User: The target is a cytochrome c domain-containing protein from a Gammaproteobacteria bacterium, possibly a single domain of it. Where does this antibody Fv sit?

Target: MASAGSFVRIEAIVERRCAGCHSAQPTLAGFTAAPNGVLLDTPERILARTDQIRQQLAMRAMPVGNVTGITEEERAEMLAWIERGAPH

Starting Fv: VH: QVQLVESGGGVVKPGGSLRVSCVVSGFTFSKYYMHWVRQAPGKGLEWVSSINDDGSYTNYAESVKGRFTISRDNAKNSLYLQMNSLRAEDTAVYYCARLPKGGYVRNESAPWGQGTLVTVSS VL: QAVVTQPPSVSGAPGQRVIISCTGSGSDIWDEVDFHWYQQLPGTAPKLLIYGNDKRPSGVPDRFSGSKSGTSASLAITGLQAEDEADYYCQSRLVFGITVFGGGTKLTVL

The predicted pose of the binder on its target:
Amino acid sequence: MASAGSFVRIEAIVERRCAGCHSAQPTLAGFTAAPNGVLLDTPERILARTDQIRQQLAMRAMPVGNVTGITEEERAEMLAWIERGAPH
Amino acid sequence: QVQLVESGGGVVKPGGSLRVSCVVSGFTFSKYYMHWVRQAPGKGLEWVSSINDDGSYTNYAESVKGRFTISRDNAKNSLYLQMNSLRAEDTAVYYCARLPKGGYVRNESAPWGQGTLVTVSS
Amino acid sequence: QAVVTQPPSVSGAPGQRVIISCTGSGSDIWDEVDFHWYQQLPGTAPKLLIYGNDKRPSGVPDRFSGSKSGTSASLAITGLQAEDEADYYCQSRLVFGITVFGGGTKLTVL
């Protein structure tokens, strides 16, 4: 059973694994703009997108090709956090 | 050529106010988080405040919260720090900086200005 | 309270190797954050040496290297030169925009 992450840990995971693409100036190679215009680089931007984050992580559609190296533990931590109502 | 140029430092009395500014060139300013970092004479680096790309998100060190306000004007490529209720411990060189993002940051620079001195002295 | 700790000083002779440590405490996020390293020469602004734990920006010689293990990061400097005498800071980004610097390490080249 995956443990739920605190919001500060969720923020750290998102910054480490997602914000390189999902920012106004993407820093990951091959990205000139955030995919679909989705920004995930503030707490409010994360909280506005929890359903989309859940869907993309559960389907393993993001990160694309796992180029940022999200672990299964990190993925499970994020999904559990969302299932608990995304407490912050 | 990337440049960050701070200005507006000076001597003020405790309880006073001062605004420092930073003019940025050489990168697309409006797309980056920007930071103020200070260094008291003979001391280490201390993060003061951050602001995101469009100014909608700001954060402050606990020591300055409620007294300092970070802002930006993307049309002027300028970053600001309004400092109110100044105290002796706010005496420092104030740097404007772009700091590295977390995660898979690819070959980023982290440019800093040369700083502007703020002295709070009775 | 999230704190990053560095030794206050290290020293080495020219040509030698030194290691400067950086340890996070007071929070449960240290396994999820990256560490960055800065060199500050006297009278100058800090300069980025290492970002993302182990990556060098363009122009930084490969005798500077970084690593991370658990809640600690290390900066290694090999082939010490007189111009390496400086203050060195580690920095970590806790959450969006919130940042912590270590207290700094003064490197003396003997």

Model: It covers a charged helix bearing target Arg9, Glu11, Glu15 and Arg16, a loop around Gln25, and the stretch from Asp41 to Ile46. All structures and binding effects here are predictions from computer models, not measurements. Numbering runs sequentially along each chain. Antibody residues are marked heavy or light, and the rest are the target's. The parent is the best design so far.

User: What happens with heavy tyrosine 33 to histidine plus heavy lysine 101 to threonine?

Model: The tyrosine hydrogen-bonds to the Asp41 backbone, while the lysine bonds to Ser23 and the Gln25 backbone and rests against Thr27. The design comes out behind in the prediction. Both shorter replacements lose those bonds, probably for lack of reach, and either could be responsible.

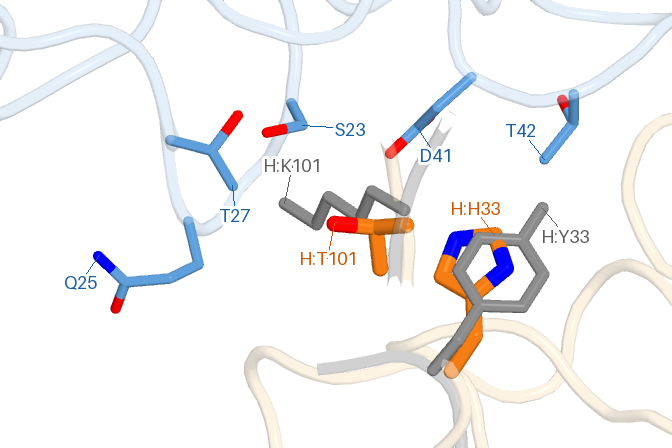
Heavy tyrosine 33 to histidine and lysine 101 to threonine near Ser23, Gln25 and Asp41, with old side chains gray, new ones orange and target residues blue. These views use one predicted model apiece and draw its polar contacts as dashes; the discussion ignores those that don't recur across predictions.

User: And heavy aspartate 54 to serine with heavy arginine 106 to glycine?

Model: The aspartate forms a salt bridge with Arg45, and the arginine lies against Ala29. Predicted affinity holds steady. Both contacts fade, so neither seems essential.

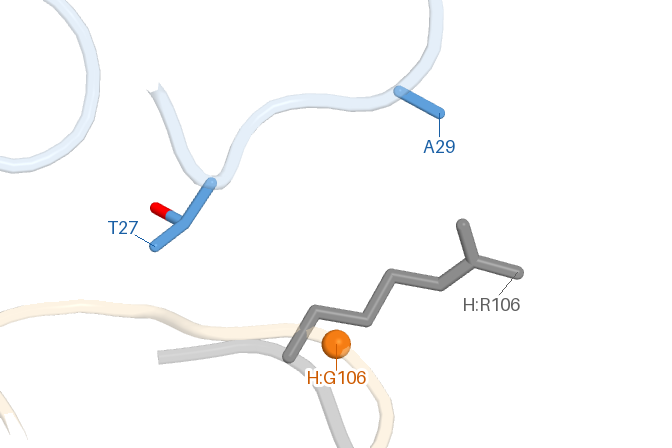
Heavy arginine 106 to glycine, beside Thr27 and Ala29.

User: What about heavy aspartate 53 to phenylalanine with light aspartate 31 to asparagine?

Model: Heavy Asp53 touches Ala24 and pairs with Arg45, but sits near the like-charged Asp41. Light Asp31 pairs with Arg9 and bonds through its backbone to Arg16. The prediction is about level with the parent. The ring packs against Ala24 and Gln25, and the asparagine hydrogen-bonds to Arg9, perhaps offsetting the lost salt bridges.

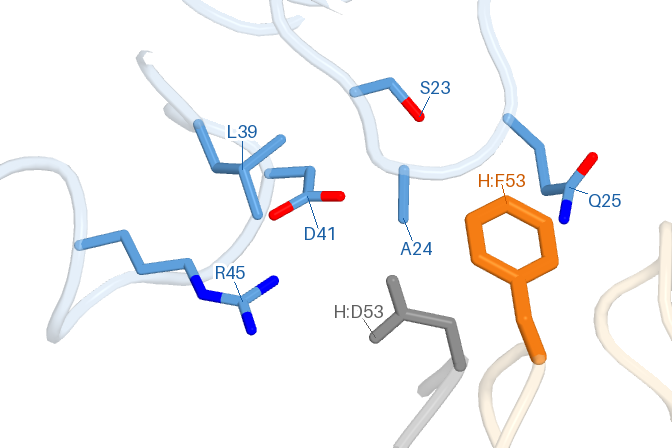
Heavy aspartate 53 to phenylalanine, near Ala24, Gln25, Asp41 and Arg45.

User: Heavy arginine 106 to histidine, at the Ala29 contact?

Model: It is expected to neither help nor hurt. Histidine keeps that contact and adds a backbone bond to Thr27, with no evident benefit.

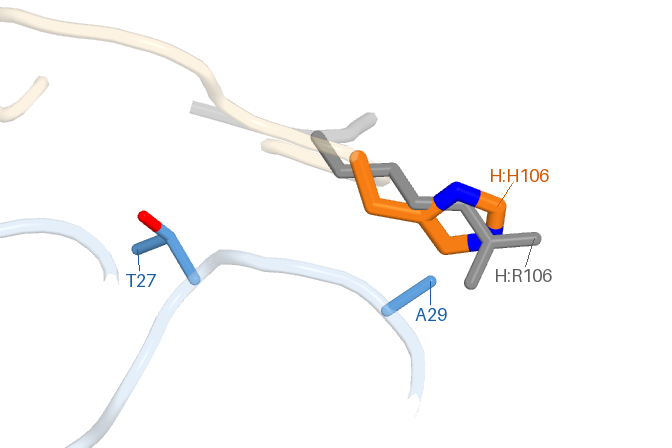
Heavy arginine 106 to histidine, with Thr27 and Ala29.

User: Light valine 95 packs against Glu11. How does a substitution to serine fare?

Model: Predicted affinity barely moves. Serine also rests on Glu11, so valine's hydrophobic branch appears unnecessary.

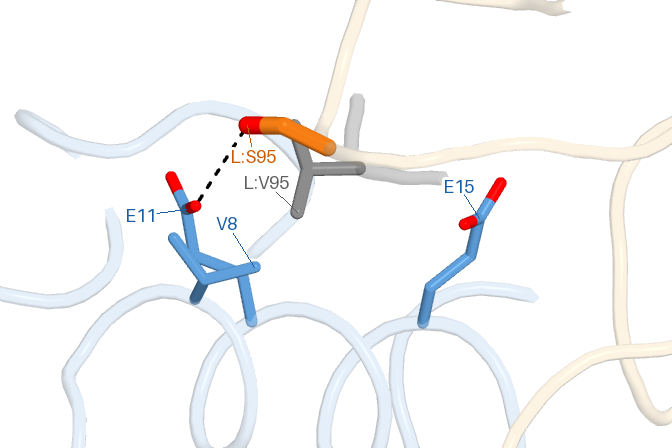
Light valine 95 to serine, facing Val8, Glu11 and Glu15.

User: And heavy lysine 31 to asparagine, where the lysine leans on Ala24 and Gln25?

Model: The design ties with the parent in the prediction. Asparagine keeps both contacts and hydrogen-bonds to Gln25, which may be little better than bonding to water.

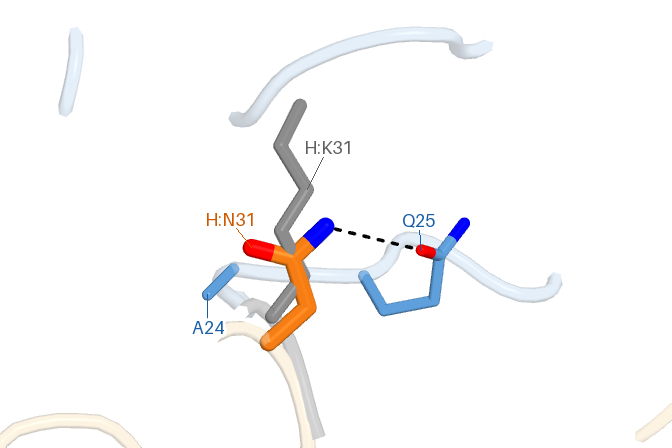
Heavy lysine 31 to asparagine, next to Ala24 and Gln25.

User: Suppose we take that same heavy lysine 31 to arginine, and heavy glycine 103, which skims Glu15 and Arg16, to tyrosine?

Model: No real change in affinity is expected. Arginine retains only the Gln25 contact and tyrosine just grazes Arg16, so the added bulk seems to find little use.

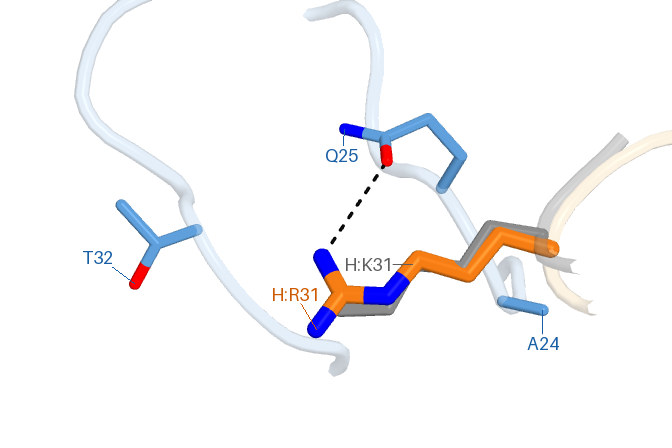
Heavy lysine 31 to arginine, near Ala24, Gln25 and Thr32.

User: What of heavy aspartate 53 to isoleucine with light aspartate 31 to leucine?

Model: These aspartates pair with Arg45 and Arg9, respectively. Predicted affinity decreases sharply, and no reliable binding pose emerges, leaving no contacts to explain it. Since the phenylalanine and asparagine pairing is tolerated, lost charge alone is an unlikely cause. Light position 31 may need a polar group, or the branched isoleucine may fit poorly.

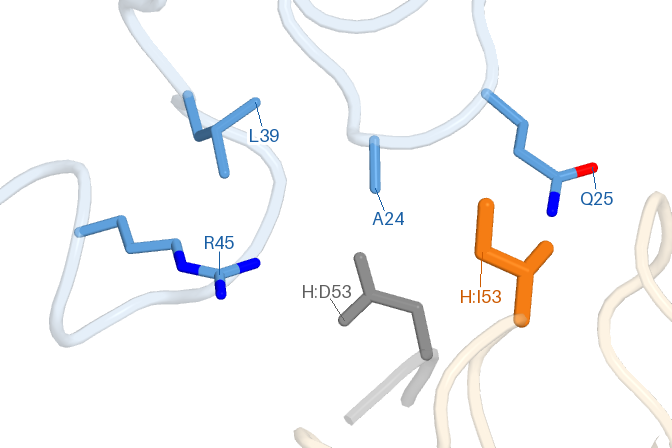
Heavy aspartate 53 to isoleucine, with Ala24, Gln25 and Arg45.

User: How about light valine 95 to glycine, at the Glu11 contact?

Model: This comes out ahead in the prediction and becomes the parent. Glycine hardly touches the helix, but light Phe96 gains a backbone bond to Glu11, and light Ile29 reaches Ala12. Removing the side chain probably lets the loop settle against the helix in a way serine does not.

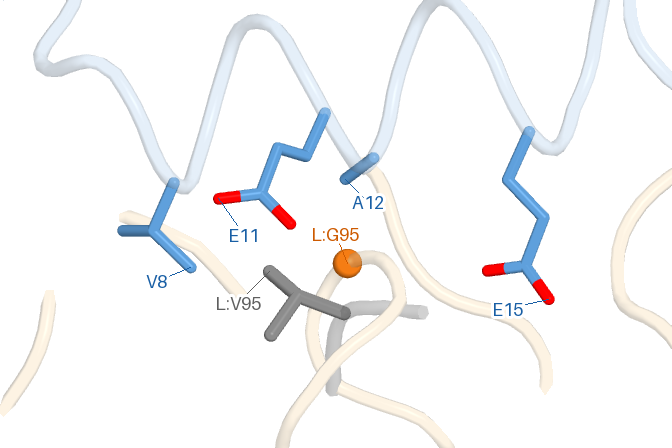
Light valine 95 to glycine, opposite Val8, Glu11, Ala12 and Glu15.

User: And heavy glycine 102 to asparagine with light isoleucine 29 to valine?

Model: The glycine's backbone bonds to Glu15, and the isoleucine touches Val8, Arg9 and Ala12. Predicted affinity increases, so both substitutions carry forward. Asparagine keeps the backbone bond and adds packing and a side-chain bond to Glu15. Valine touches only Val8, while light Asp28 gains a bond to the Ser6 backbone and heavy Lys101 releases Ser23. The fuller grip on Glu15 is a plausible cause, but neither substitution is tested alone.

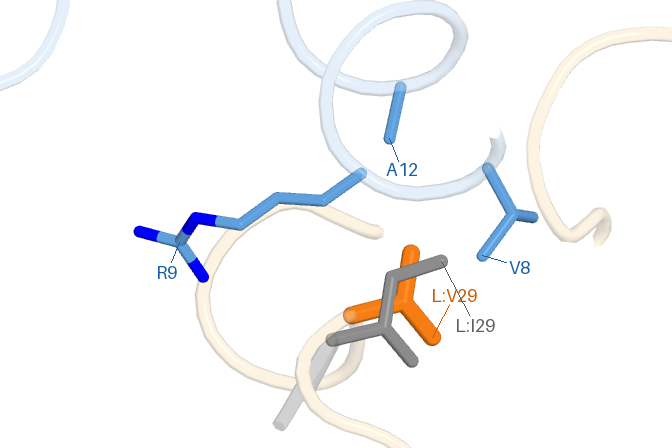
Light isoleucine 29 to valine, by Val8, Arg9 and Ala12.

User: What does light glutamate 32 to aspartate do?

Model: The glutamate bridges Arg9 and Arg16 and packs against Ile13 and the like-charged Glu74. Shortening it is expected to hurt. Aspartate still pairs with Arg9 but loses Arg16 and the packing, and light Asp31 loses its Arg9 salt bridge. Light Asp34 picks up Arg16, apparently without compensating. Length seems to matter as well as charge.

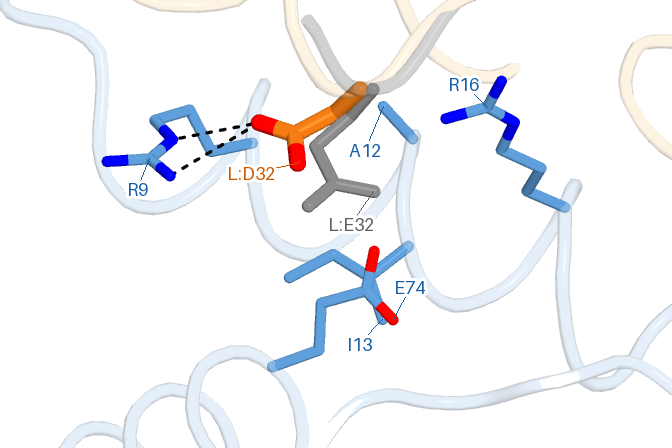
Light glutamate 32 to aspartate, among Arg9, Ile13, Arg16 and Glu74.

User: Light arginine 93 to aspartate, together with light leucine 94 to serine?

Model: The arginine forms a salt bridge with Glu15, while the leucine only brushes Val8. The design falls far behind in the prediction. Neither replacement holds a stable contact, and heavy-chain links to Ala24, Gln25 and Arg45 vanish too. Placing an acid opposite Glu15 is the likeliest culprit, though the serine may contribute.

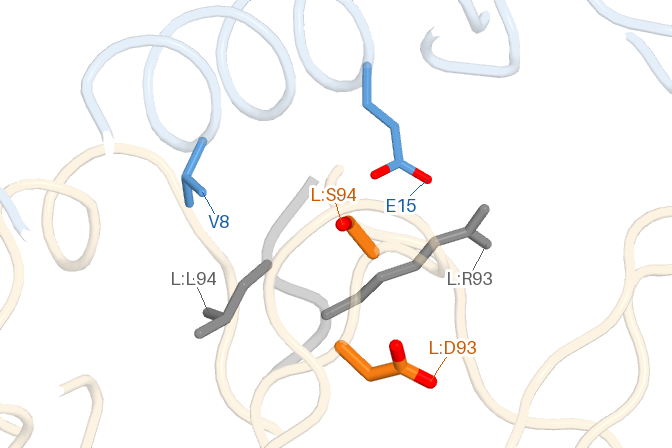
Light arginine 93 to aspartate and leucine 94 to serine, with Val8 and Glu15.

User: What about heavy lysine 101 to threonine with light aspartate 28 to histidine?

Model: The lysine bonds to the Gln25 backbone, and the aspartate bonds to Ser6 and Arg9. Predicted affinity decreases. Threonine loses Gln25, and histidine keeps only the backbone bond to Arg9. Either loss could account for it.

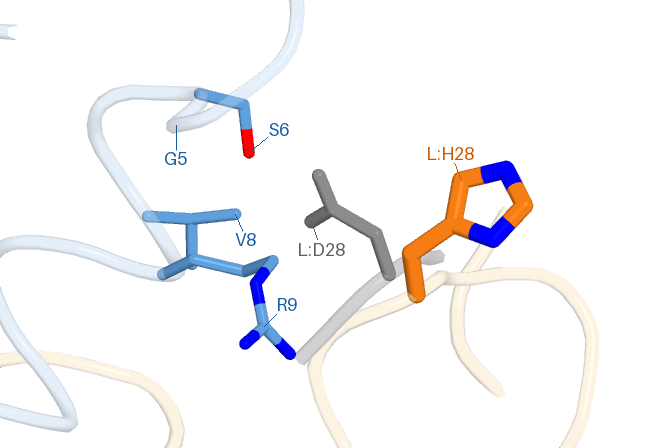
Light aspartate 28 to histidine, near Ser6, Val8 and Arg9.

User: And light arginine 93 to lysine with light glycine 95 to aspartate?

Model: The arginine pairs with Glu15, and the glycine skims the helix around Glu11. The combination is expected to hurt badly. Lysine preserves the salt bridge, but aspartate presses its negative charge against Glu11, and light Phe96 loses its backbone bond there. That makes the aspartate the stronger suspect.

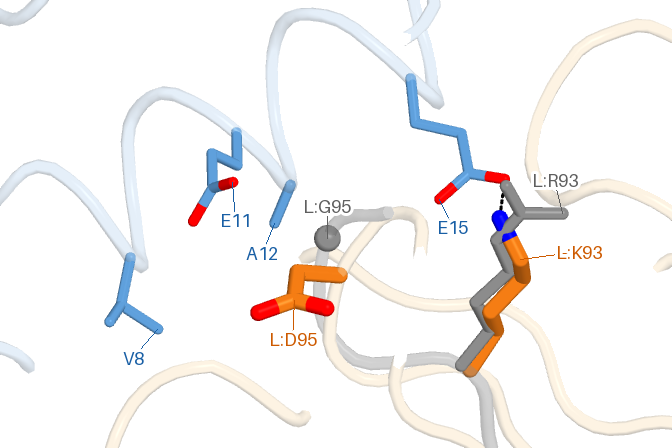
Light arginine 93 to lysine and glycine 95 to aspartate, facing Glu11 and Glu15.

User: How do heavy glycine 103 to tyrosine and light glycine 95 to histidine fare together?

Model: The heavy glycine grazes Arg16, and the light one lies by Glu11. Predicted affinity decreases steeply. Tyrosine contacts Arg16 and Thr27, and histidine packs against Val8 and bonds to Glu11, yet light Phe96 again loses its backbone bond. The tyrosine is tolerated in an earlier pairing, so crowding at light position 95 seems the likelier cause.

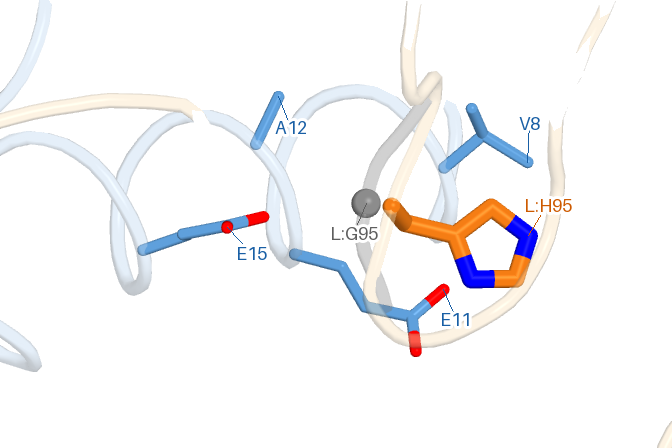
Light glycine 95 to histidine, against Val8, Glu11, Ala12 and Glu15.

User: And heavy aspartate 53 to serine with light aspartate 28 to glutamine?

Model: The heavy aspartate contacts Ala24 and Arg45, and the light one Ser6 and Arg9. This comes out behind in the prediction. Serine gives up the salt bridge and most packing, while glutamine, like histidine, loses the Ser6 bonds. Their shares of the decline cannot be separated.

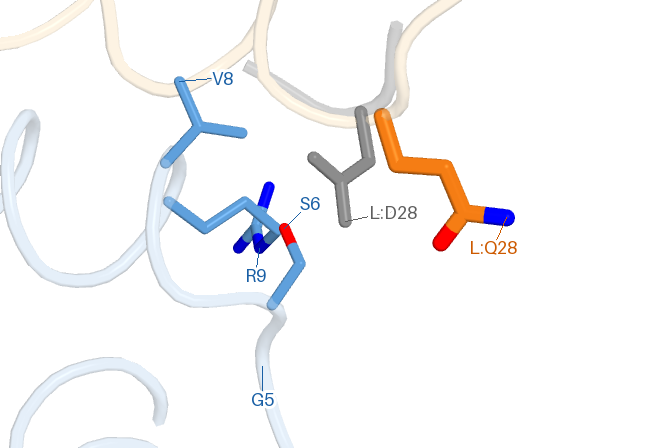
Light aspartate 28 to glutamine, beside Ser6, Val8 and Arg9.

User: Which design is best overall?

Model: The one combining light valine 95 to glycine, light isoleucine 29 to valine and heavy glycine 102 to asparagine. It comes out far ahead of the start in the prediction, with a moderately confident modelled interface.

Final Fv: VH: QVQLVESGGGVVKPGGSLRVSCVVSGFTFSKYYMHWVRQAPGKGLEWVSSINDDGSYTNYAESVKGRFTISRDNAKNSLYLQMNSLRAEDTAVYYCARLPKNGYVRNESAPWGQGTLVTVSS VL: QAVVTQPPSVSGAPGQRVIISCTGSGSDVWDEVDFHWYQQLPGTAPKLLIYGNDKRPSGVPDRFSGSKSGTSASLAITGLQAEDEADYYCQSRLGFGITVFGGGTKLTVL

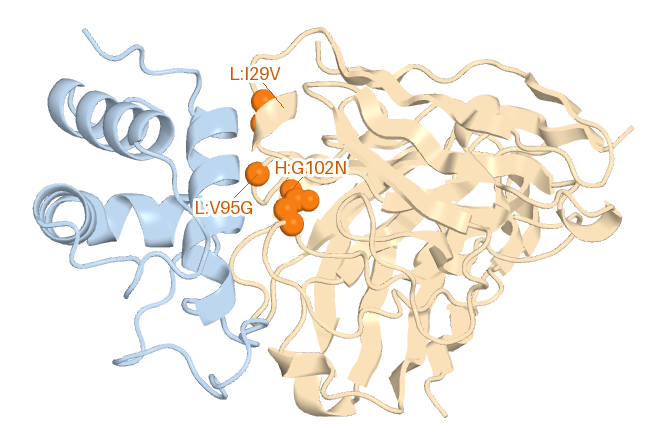
The whole final complex, with the target pale blue, the antibody pale orange and side chains that differ from the start as orange spheres.

User: So what does this target want from a binder?

Model: The predictions favor a close, charge-matched fit to the helix. That means a positive side chain at light 93 and probably asparagine at heavy 102 for Glu15, glutamate at light 32 to span Arg9 and Arg16, and a polar residue at light 31. Glycine at light 95 appears to make room for light Phe96, whose broad contacts include Val14 and Ile46, though that ring is never varied.

Paired substitutions also suggest keeping light Asp28 for Ser6, heavy Lys101 for Gln25 and heavy Tyr33 for Asp41. Heavy positions 31, 54 and 106 look tolerant. The predictions argue against acids facing Glu11 or Glu15, bulk at light 95, a shorter side chain at light 32, and aliphatic residues at both heavy 53 and light 31.